# Reshaping a minibinder against a bacterial DNA methyltransferase domain protein

Here is the target sequence: MTGEERVIGPGFNAQVYAKVREVPAGRVTTYGDVAGALGSRRVARQVGFALAALDLATVPPVPWHRVINGQGRLSYRGDVGRGSEQELRLVAEGVRFDDQGRVVDFDRLRHMFTAPGRAHPPDGRMVE

And here is our starting binder, 63 residues long: MSIEEKLVEAMKEWYGPEEMEMVREVIREFLKIVEKIGGLTEKEIIRLLNEYMTEFERKHAGQ

Predicted structure:
Amino acid sequence: MTGEERVIGPGFNAQVYAKVREVPAGRVTTYGDVAGALGSRRVARQVGFALAALDLATVPPVPWHRVINGQGRLSYRGDVGRGSEQELRLVAEGVRFDDQGRVVDFDRLRHMFTAPGRAHPPDGRMVE
Amino acid sequence: MSIEEKLVEAMKEWYGPEEMEMVREVIREFLKIVEKIGGLTEKEIIRLLNEYMTEFERKHAGQ
């Protein structure tokens, strides 16, 4: 990653990718949960943009398919090439969807990141 | 559906229940500005919302 892809700060996309790699197979996360783990849920949309910009040849692989929206639904369903691929990958990992397209048992499958400690604010507060 | 609700629905692509009160507040402030400008089409409003949200997000990054 170079520093030339910053939208919110240096290396934001790389930070998104690293956080998403923490999500185990068979679990899901949301744009808001990733954003919160990086310092603010208010930037969830920017997490989505970072994943849309992902080069799929990136190493180590980023399990982008495990990121869904906070409603428990796929964001790419039916209108981008990744939507069908995302569903297939999640089904292969044991995730099920109801007839409304929502992840069955979403609250149980939702990955919990280790929150940054309030006693050790990283460099996020510097932009505040 | 009102313009406010259309904009809120568009933001659900990324934002969930935990952020929706904040998103609605941001959209309401945005629409006050749109009303003062006047003469904008719905397509122009949607395009401008994306820019407005980006600025809001940058301002509140790392909170």

The target is a bacterial protein containing a methylated-DNA-[protein]-cysteine S-methyltransferase DNA binding domain. Every structure and binding outcome we discuss is computed, and none is measured.

The site centers on target residues Arg41 to Gln46, a stretch rich in arginine. The three-helix binder offers Glu18 and Glu19 to target Arg41, and surrounds target Arg45 with side chains that include Trp14, Tyr15, Thr54 and Glu57. Near the binder's tail, Ala61 rests on target Ile8. Each candidate is built from the best design so far, the incumbent, and compared with it.

## Gly16→Phe/Thr54→Tyr

The Gly16→Phe/Thr54→Tyr variant is predicted to bind far less strongly. In the incumbent, loop residue Gly16 grazes target Gly70 and Gln71, while Thr54 hydrogen-bonds to target Arg45. The candidate has no reliable pose to inspect. Either new ring might crowd the interface, and the loop may need glycine's flexibility.

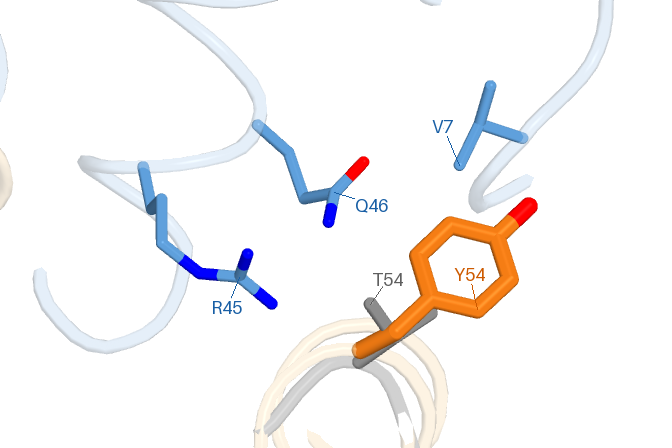
Thr54→Tyr, laid onto the incumbent's pose, with the old side chain gray, the new one orange and target Val7, Arg45 and Gln46 blue. Dashes in these pictures mark polar contacts in a single prediction; a bond that most other predictions lack is treated as absent in the text.

## Trp14→Tyr/Pro17→Glu/Met53→Trp

Modeling suggests that, upon Trp14→Tyr/Pro17→Glu/Met53→Trp, the binder loses affinity. Beforehand, Trp14 lies against target Tyr31, Arg45 and Gly48, Pro17 meets target Gly70, and Met53 just reaches target Arg45. A smaller ring at 14 or the loss of proline's rigidity could matter, but the new placement is too uncertain to tell.

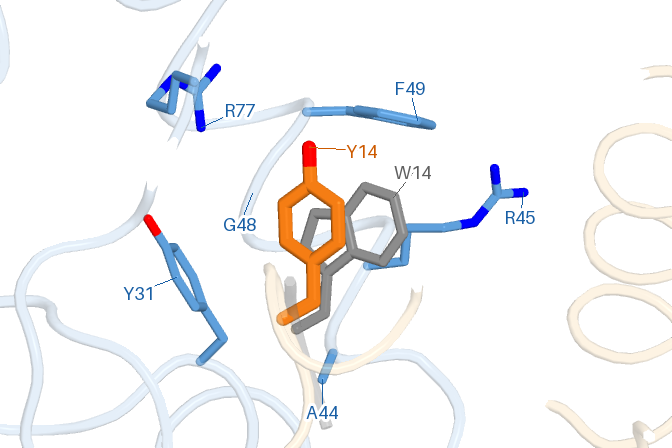
Trp14→Tyr among target residues including Tyr31, Arg45 and Gly48.

## Lys12→Gln/Pro17→His/Gln63→Trp

With Lys12→Gln/Pro17→His/Gln63→Trp, affinity is expected to stay about where it is. Binder position 12 skims target Asn69 and Gln71 either way. His17 gives up proline's packing on target Gly70, while Trp63 settles against target Glu4 and Arg6, where glutamine made only glancing contacts elsewhere. Gain and loss may cancel, and we keep the starting design.

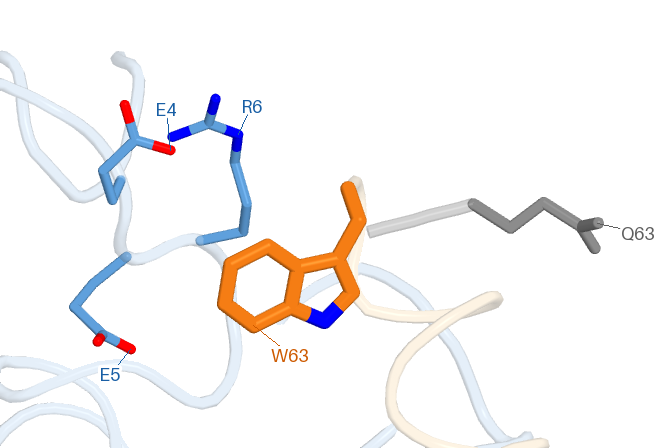
Gln63→Trp beside target Glu4, Glu5 and Arg6, with the old binder laid onto the new pose.

## Glu19→Asp/Ala61→Tyr

The change is Glu19→Asp/Ala61→Tyr, and the predicted hold on the target is tighter. The shorter Asp19 keeps the salt bridge to target Arg41 but stops packing against it. Where alanine reached only target Ile8, Tyr61 also covers Ser40, Arg42 and Val43. Elsewhere, binder Phe56 and His60 release target Arg42, and binder Lys12 picks up target Gln71. The ring's broader coverage is a plausible cause, though we cannot separate the two changes. Both go forward.

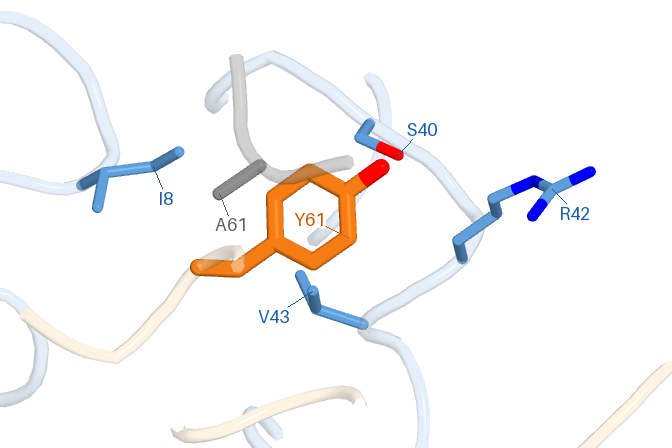
Ala61→Tyr with target Ile8, Ser40, Arg42 and Val43.

## Ala10→Leu/Tyr15→Thr/Tyr61→Phe

When Ala10→Leu/Tyr15→Thr/Tyr61→Phe enters the incumbent, modeled binding is greatly weakened. Binder Ala10 has no lasting contact, but Tyr15 hydrogen-bonds to the backbone of target Arg42 and lies against Ala44 and Arg45. Threonine is probably too short to do that. Phe61 also lacks tyrosine's hydroxyl, and without a dependable pose the blame stays shared.

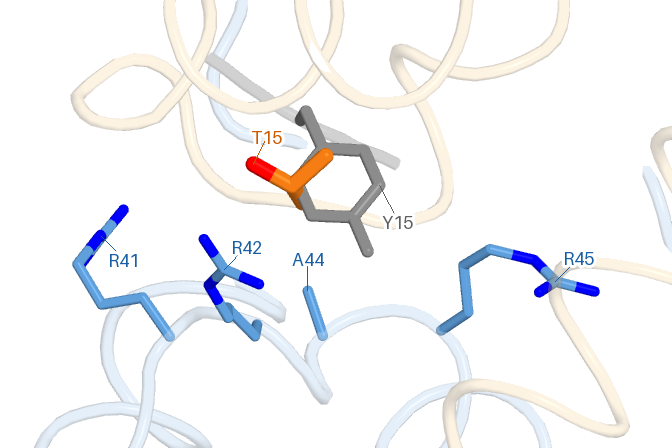
Tyr15→Thr, laid onto the incumbent's pose, near target Arg42, Ala44 and Arg45.

## Phe30→His/Phe56→Tyr/Gly62→Leu

The Phe30→His/Phe56→Tyr/Gly62→Leu variant is predicted to bind more strongly. Neither His30 nor Tyr56 holds a steady contact with the target. At binder position 62, glycine only brushed target Ile8, whereas leucine nestles among Ile8, Phe12, Val43 and Gln46. Binder Gln63 now also lies along target Gly9 and Pro10. Covering a largely hydrophobic patch is the likeliest explanation, although Leu62 is not tested alone. We carry all three changes forward.

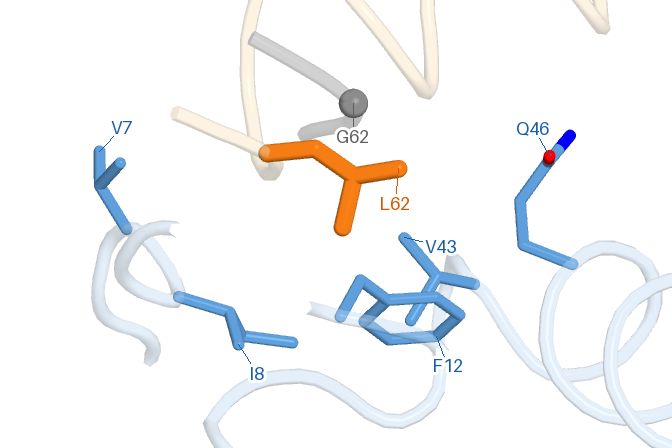
Gly62→Leu with target Val7, Ile8, Phe12, Val43 and Gln46.

## Tyr15→Ile/Gly16→Ser/Glu18→Trp

Modeling suggests that, upon Tyr15→Ile/Gly16→Ser/Glu18→Trp, the binder loses much of its affinity. No trustworthy pose emerges, so consider what is removed. Isoleucine cannot make Tyr15's side-chain hydrogen bond to target Arg42, and tryptophan cannot replace Glu18's salt bridges to target Arg41 and Arg110. Ser16 may also restrict the binder's loop.

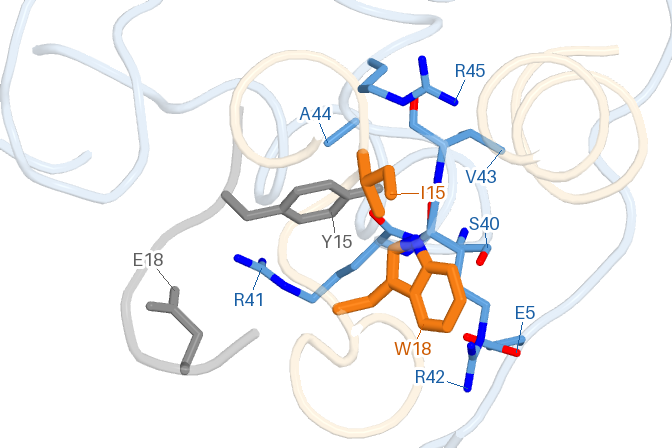
Tyr15→Ile/Glu18→Trp, laid onto the incumbent's pose, with target Glu5 and Ser40 through Arg45.

## Glu13→Ile/Tyr61→Trp

With Glu13→Ile/Tyr61→Trp, affinity is expected to decrease. Glu13 hydrogen-bonds to target Ser75 and leans on Arg77, and isoleucine does neither. In the current incumbent, Tyr61 hydrogen-bonds to target Glu5 and Arg42 and pairs its backbone with that of Ile8. Trp61 still covers target Ser40, Arg42 and Val43 but loses those bonds. Bulk seems a poor substitute for the polar contacts at one or both positions.

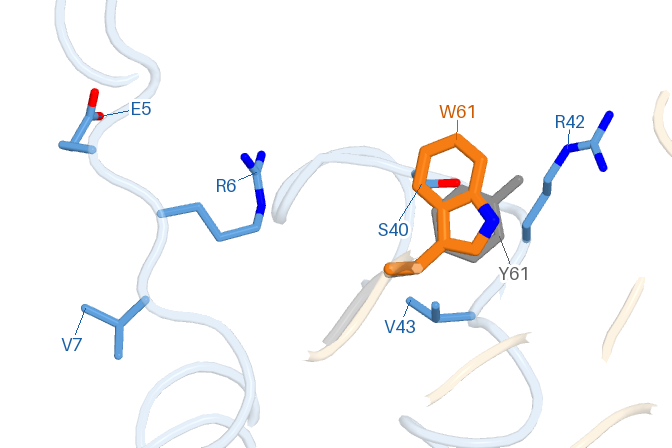
Tyr61→Trp near target residues including Glu5, Ser40, Arg42 and Val43.

## Trp14→Tyr/Thr54→Asp/Tyr61→Ala

Now take Trp14→Tyr/Thr54→Asp/Tyr61→Ala: the predicted hold is far looser. This candidate shrinks the ring facing target Tyr31, Ala44 and Arg45, swaps a hydrogen-bond partner of Arg45 for an acid, and removes the ring over target Arg42 and Val43. It cannot be placed with confidence. Losing aromatic surface at two separate spots may be too much.

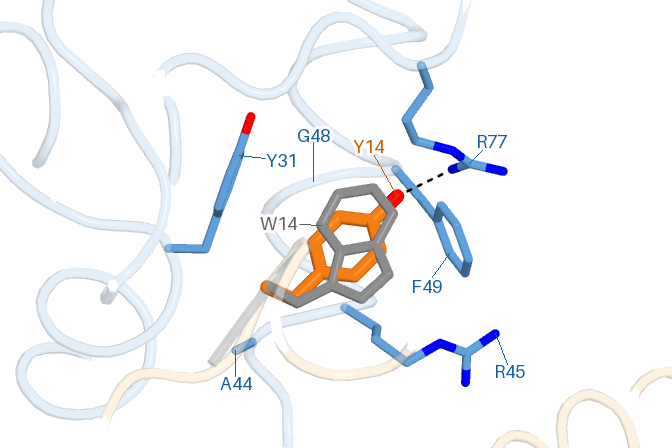
Trp14→Tyr with target Tyr31, Ala44, Arg45 and their neighbors.

## Glu13→Gly/Tyr15→Val/Gln63→Ser

When we introduce Glu13→Gly/Tyr15→Val/Gln63→Ser, computed binding is sharply weakened. Gone are the side chains that hydrogen-bond to target Ser75 and Arg42, and the one lying on target Gly9 and Pro10 is shortened. Glycine may also loosen the binder's first helix. With the pose unresolved, any of these could contribute.

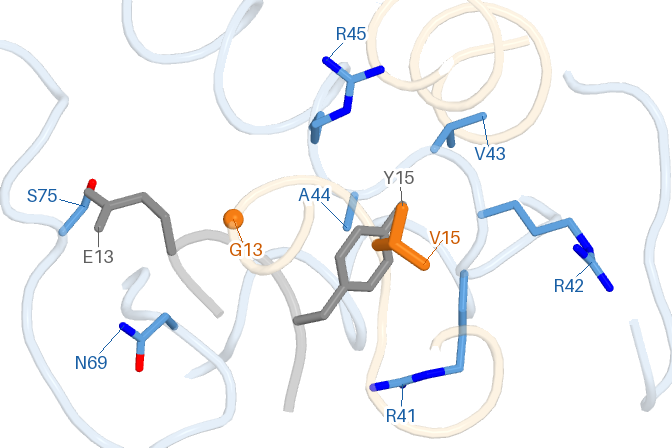
Glu13→Gly/Tyr15→Val, laid onto the incumbent's pose, near target Arg42, Ala44, Asn69 and Ser75.

## Glu25→Asp/Glu57→Asn

The Glu25→Asp/Glu57→Asn variant is predicted to bind much less strongly. Binder Glu25 has no steady partner on the target, whereas Glu57 forms a salt bridge with target Arg45 and a hydrogen bond with Gln46. Neutral asparagine would leave that arginine without its countercharge. This remains an inference, since no reliable pose appears and both replacements also favor helices less than glutamate does.

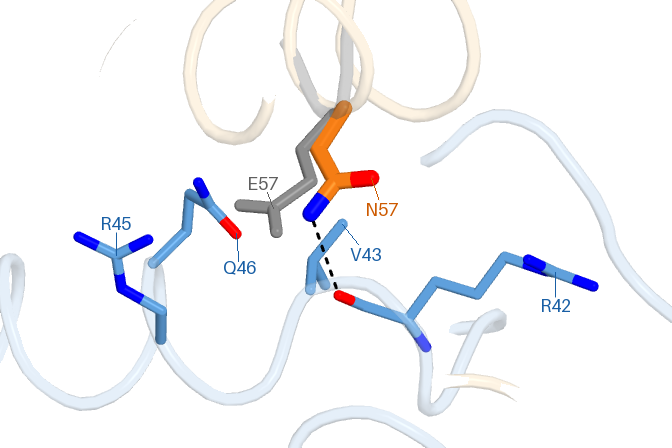
Glu57→Asn with target Arg42, Val43, Arg45 and Gln46.

## Trp14→Phe/Lys59→Arg/Tyr61→Leu

Modeling suggests that Trp14→Phe/Lys59→Arg/Tyr61→Leu costs the binder a great deal of affinity. Phe14 keeps tryptophan's partners and adds target Gly48, and binder position 59 stays out of contact. Leu61 touches target Phe12 and Val43 but loses tyrosine's hydrogen bonds, while neighboring Leu62 comes off target Ile8 and Phe12. The visible losses cluster near the binder's tail, though the smaller ring at 14 may also count.

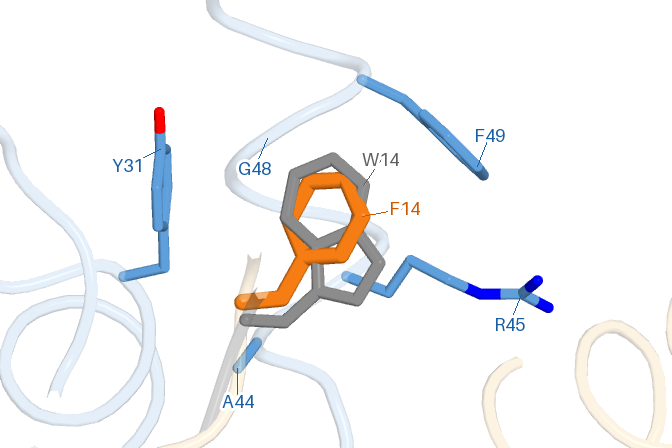
Trp14→Phe with target Tyr31, Ala44, Arg45, Gly48 and Phe49.

## Met11→Asp/Glu13→Thr/Trp14→Tyr

With Met11→Asp/Glu13→Thr/Trp14→Tyr, affinity is expected to fall steeply. Asp11 trades methionine's packing on target Arg45 for a salt bridge, and Tyr14 keeps tryptophan's partners. But Thr13 loses the hydrogen bond to target Ser75, and binder Thr54 and Arg58 lose theirs to target Arg45 and Gln46. An extra salt bridge apparently does not make up for disturbing the surroundings.

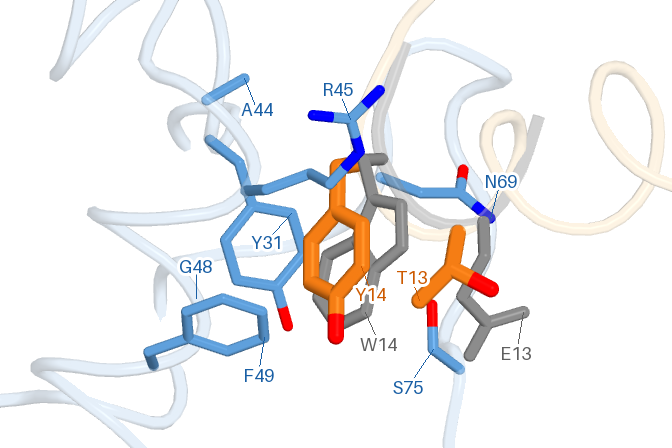
Glu13→Thr/Trp14→Tyr near target residues including Tyr31, Arg45, Asn69 and Ser75.

## Met53→Trp/Tyr61→Ala

The change is Met53→Trp/Tyr61→Ala, and the modeled hold is looser. Trp53 rests on target Arg45, which methionine hardly reached, and binder Tyr56 engages target Arg42. Ala61, however, exchanges tyrosine's whole network for contact with target Val7, and binder Leu62 leaves target Phe12. Those losses seem to outweigh the gains.

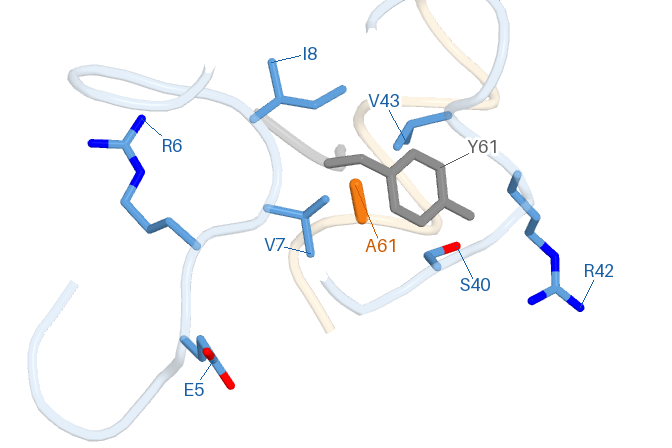
Tyr61→Ala with target Glu5 through Ile8, Ser40, Arg42 and Val43.

## Trp14→Phe/Thr54→Asp/Tyr61→Ala

When Trp14→Phe/Thr54→Asp/Tyr61→Ala enters the incumbent, predicted binding is severely weakened. We have seen this combination with tyrosine at binder position 14, and phenylalanine likewise yields no convincing pose. Whatever Asp54 might offer target Arg45, it does not appear to offset a smaller ring by target Tyr31 and a missing one by target Val43.

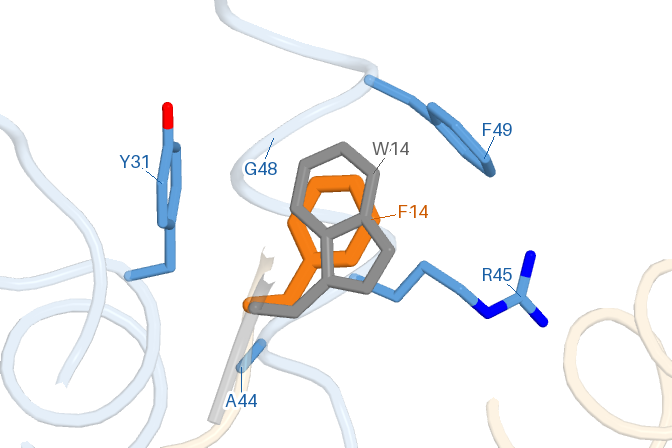
Trp14→Phe beside target Tyr31, Ala44, Arg45, Gly48 and Phe49.

## Ile33→Val/Thr54→Asp/Glu57→Thr

The Ile33→Val/Thr54→Asp/Glu57→Thr variant is predicted to bind more strongly. Binder position 33 makes no steady contact before or after. Where Thr54 offered a hydrogen bond, Asp54 takes over Glu57's salt bridge to target Arg45 and hydrogen bond to Gln46, and it also packs against target Arg45 and Phe49. Thr57 sits against target Val43 and Gln46.

Notice that the negative charge has moved about one helical turn. That could explain why Glu57 is dispensable here, when the Asn57 candidate had no replacement acid. The earlier Asp54 candidates kept Glu57 and also altered Trp14 and Tyr61, so they say little about aspartate alone. All three changes join the incumbent.

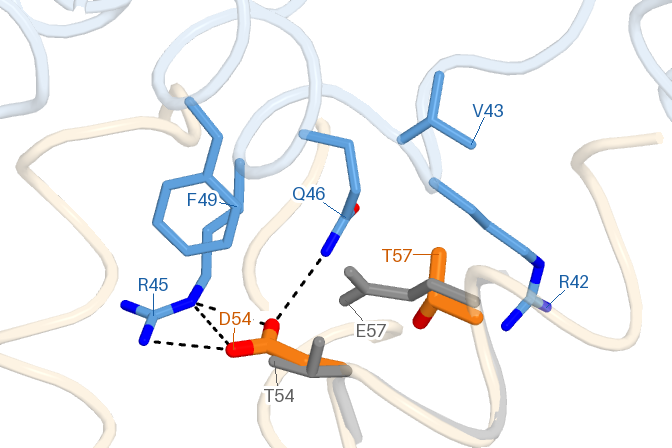
Thr54→Asp/Glu57→Thr with target Arg42, Val43, Arg45, Gln46 and Phe49.

## Lys12→Thr/Pro17→Leu

Modeling suggests that, upon Lys12→Thr/Pro17→Leu, the binder loses affinity by a wide margin. Both original residues press against target Gln71, and they flank the binder loop carrying Tyr15. The candidate's placement is uncertain. Histidine at 17 and glutamine at 12 were tolerated in an earlier background, so these particular replacements may fit poorly or distort the loop.

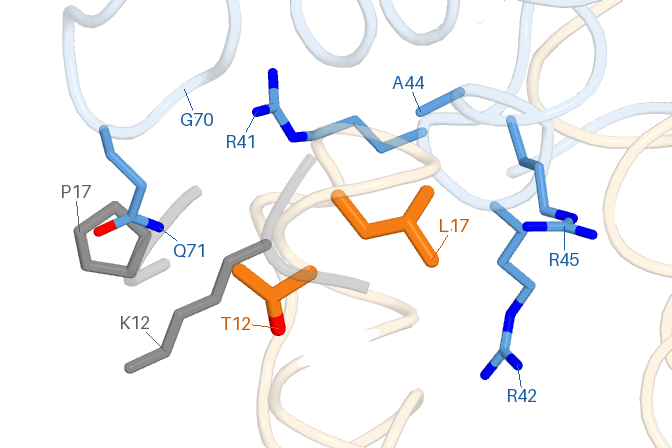
Lys12→Thr/Pro17→Leu, laid onto the incumbent's pose, near target Arg41, Arg45, Gly70 and Gln71.

## Met11→Leu/Thr57→His/Tyr61→Phe

With Met11→Leu/Thr57→His/Tyr61→Phe, affinity is expected to drop sharply. Leu11 scarcely reaches target Arg45, on which methionine rested. His57 and Phe61 both gain target Phe12, but Phe61 loses tyrosine's hydrogen bonds to target Arg42 and Ile8. The pose shifts, and binder Lys12 and Pro17 leave target Gln71. New local packing may come at the expense of the overall fit.

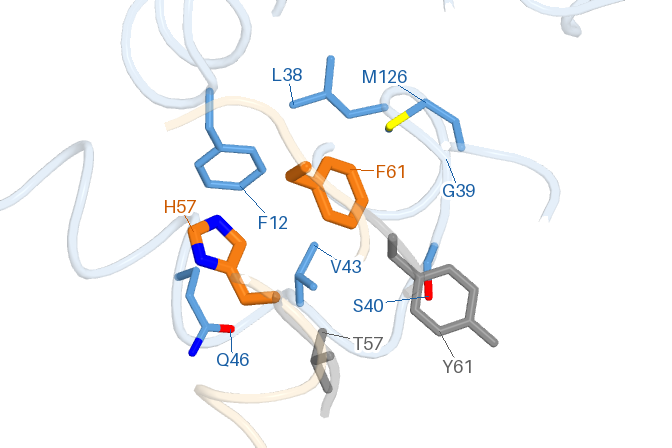
Thr57→His/Tyr61→Phe near target Phe12, Leu38, Val43 and Gln46, with the old binder laid onto the new pose.

## Trp14→Phe/Lys43→Glu/Tyr61→Ala

Take Trp14→Phe/Lys43→Glu/Tyr61→Ala: the predicted hold is much looser. Binder Lys43 has no steady target contact, so suspicion falls on the smaller ring facing target Tyr31 and Arg45 and the lost tyrosine over target Arg42 and Val43. We have no firm pose to confirm it.

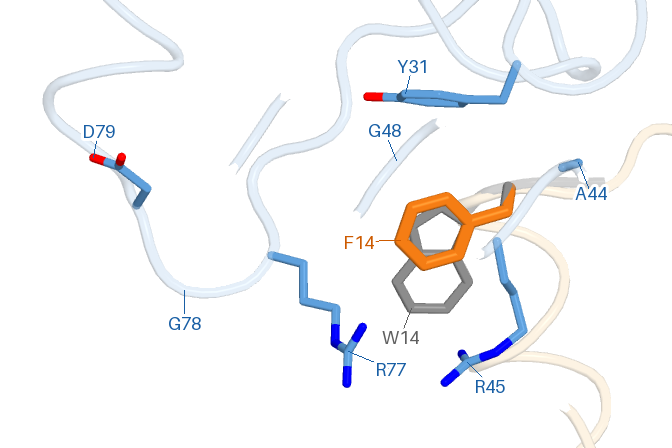
Trp14→Phe among target residues including Tyr31, Ala44, Arg45 and Arg77.

## What this target wants from a binder

The best design carries Glu19→Asp/Phe30→His/Ile33→Val/Thr54→Asp/Phe56→Tyr/Glu57→Thr/Ala61→Tyr/Gly62→Leu. It is predicted to bind far better than the starting design, with a confidently modeled interface.

Here is its sequence: MSIEEKLVEAMKEWYGPEDMEMVREVIREHLKVVEKIGGLTEKEIIRLLNEYMDEYTRKHYLQ

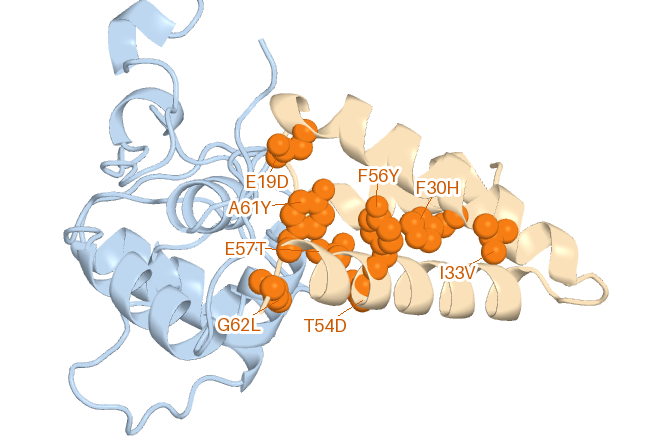
The whole final complex, with the target pale blue, the binder pale orange and side chains that differ from the start as orange spheres.

The predictions favor well-placed acids facing the target's arginines: binder Glu18 and Asp19 at target Arg41, and an acid on the third helix at target Arg45, best supplied here by Asp54 alongside Thr57. They also favor tyrosine at binder position 61, where it combines packing with hydrogen bonding, and leucine at 62 over target Ile8, Phe12 and Val43.

In the binder's first helix and the turn after it, they favor keeping Trp14's large ring against target Tyr31, Ala44 and Arg45, Tyr15's reach to the backbone of target Arg42, and Glu13 beside target Ser75. Binder Lys12 and Pro17 add support at target Gln71.

Because the changes come in groups, what to avoid is also an inference. The predictions disfavor candidates that shrink binder Trp14, replace Tyr15 or Tyr61, put bulky rings at positions 16 and 54 together, or leave target Arg45 without an acidic partner.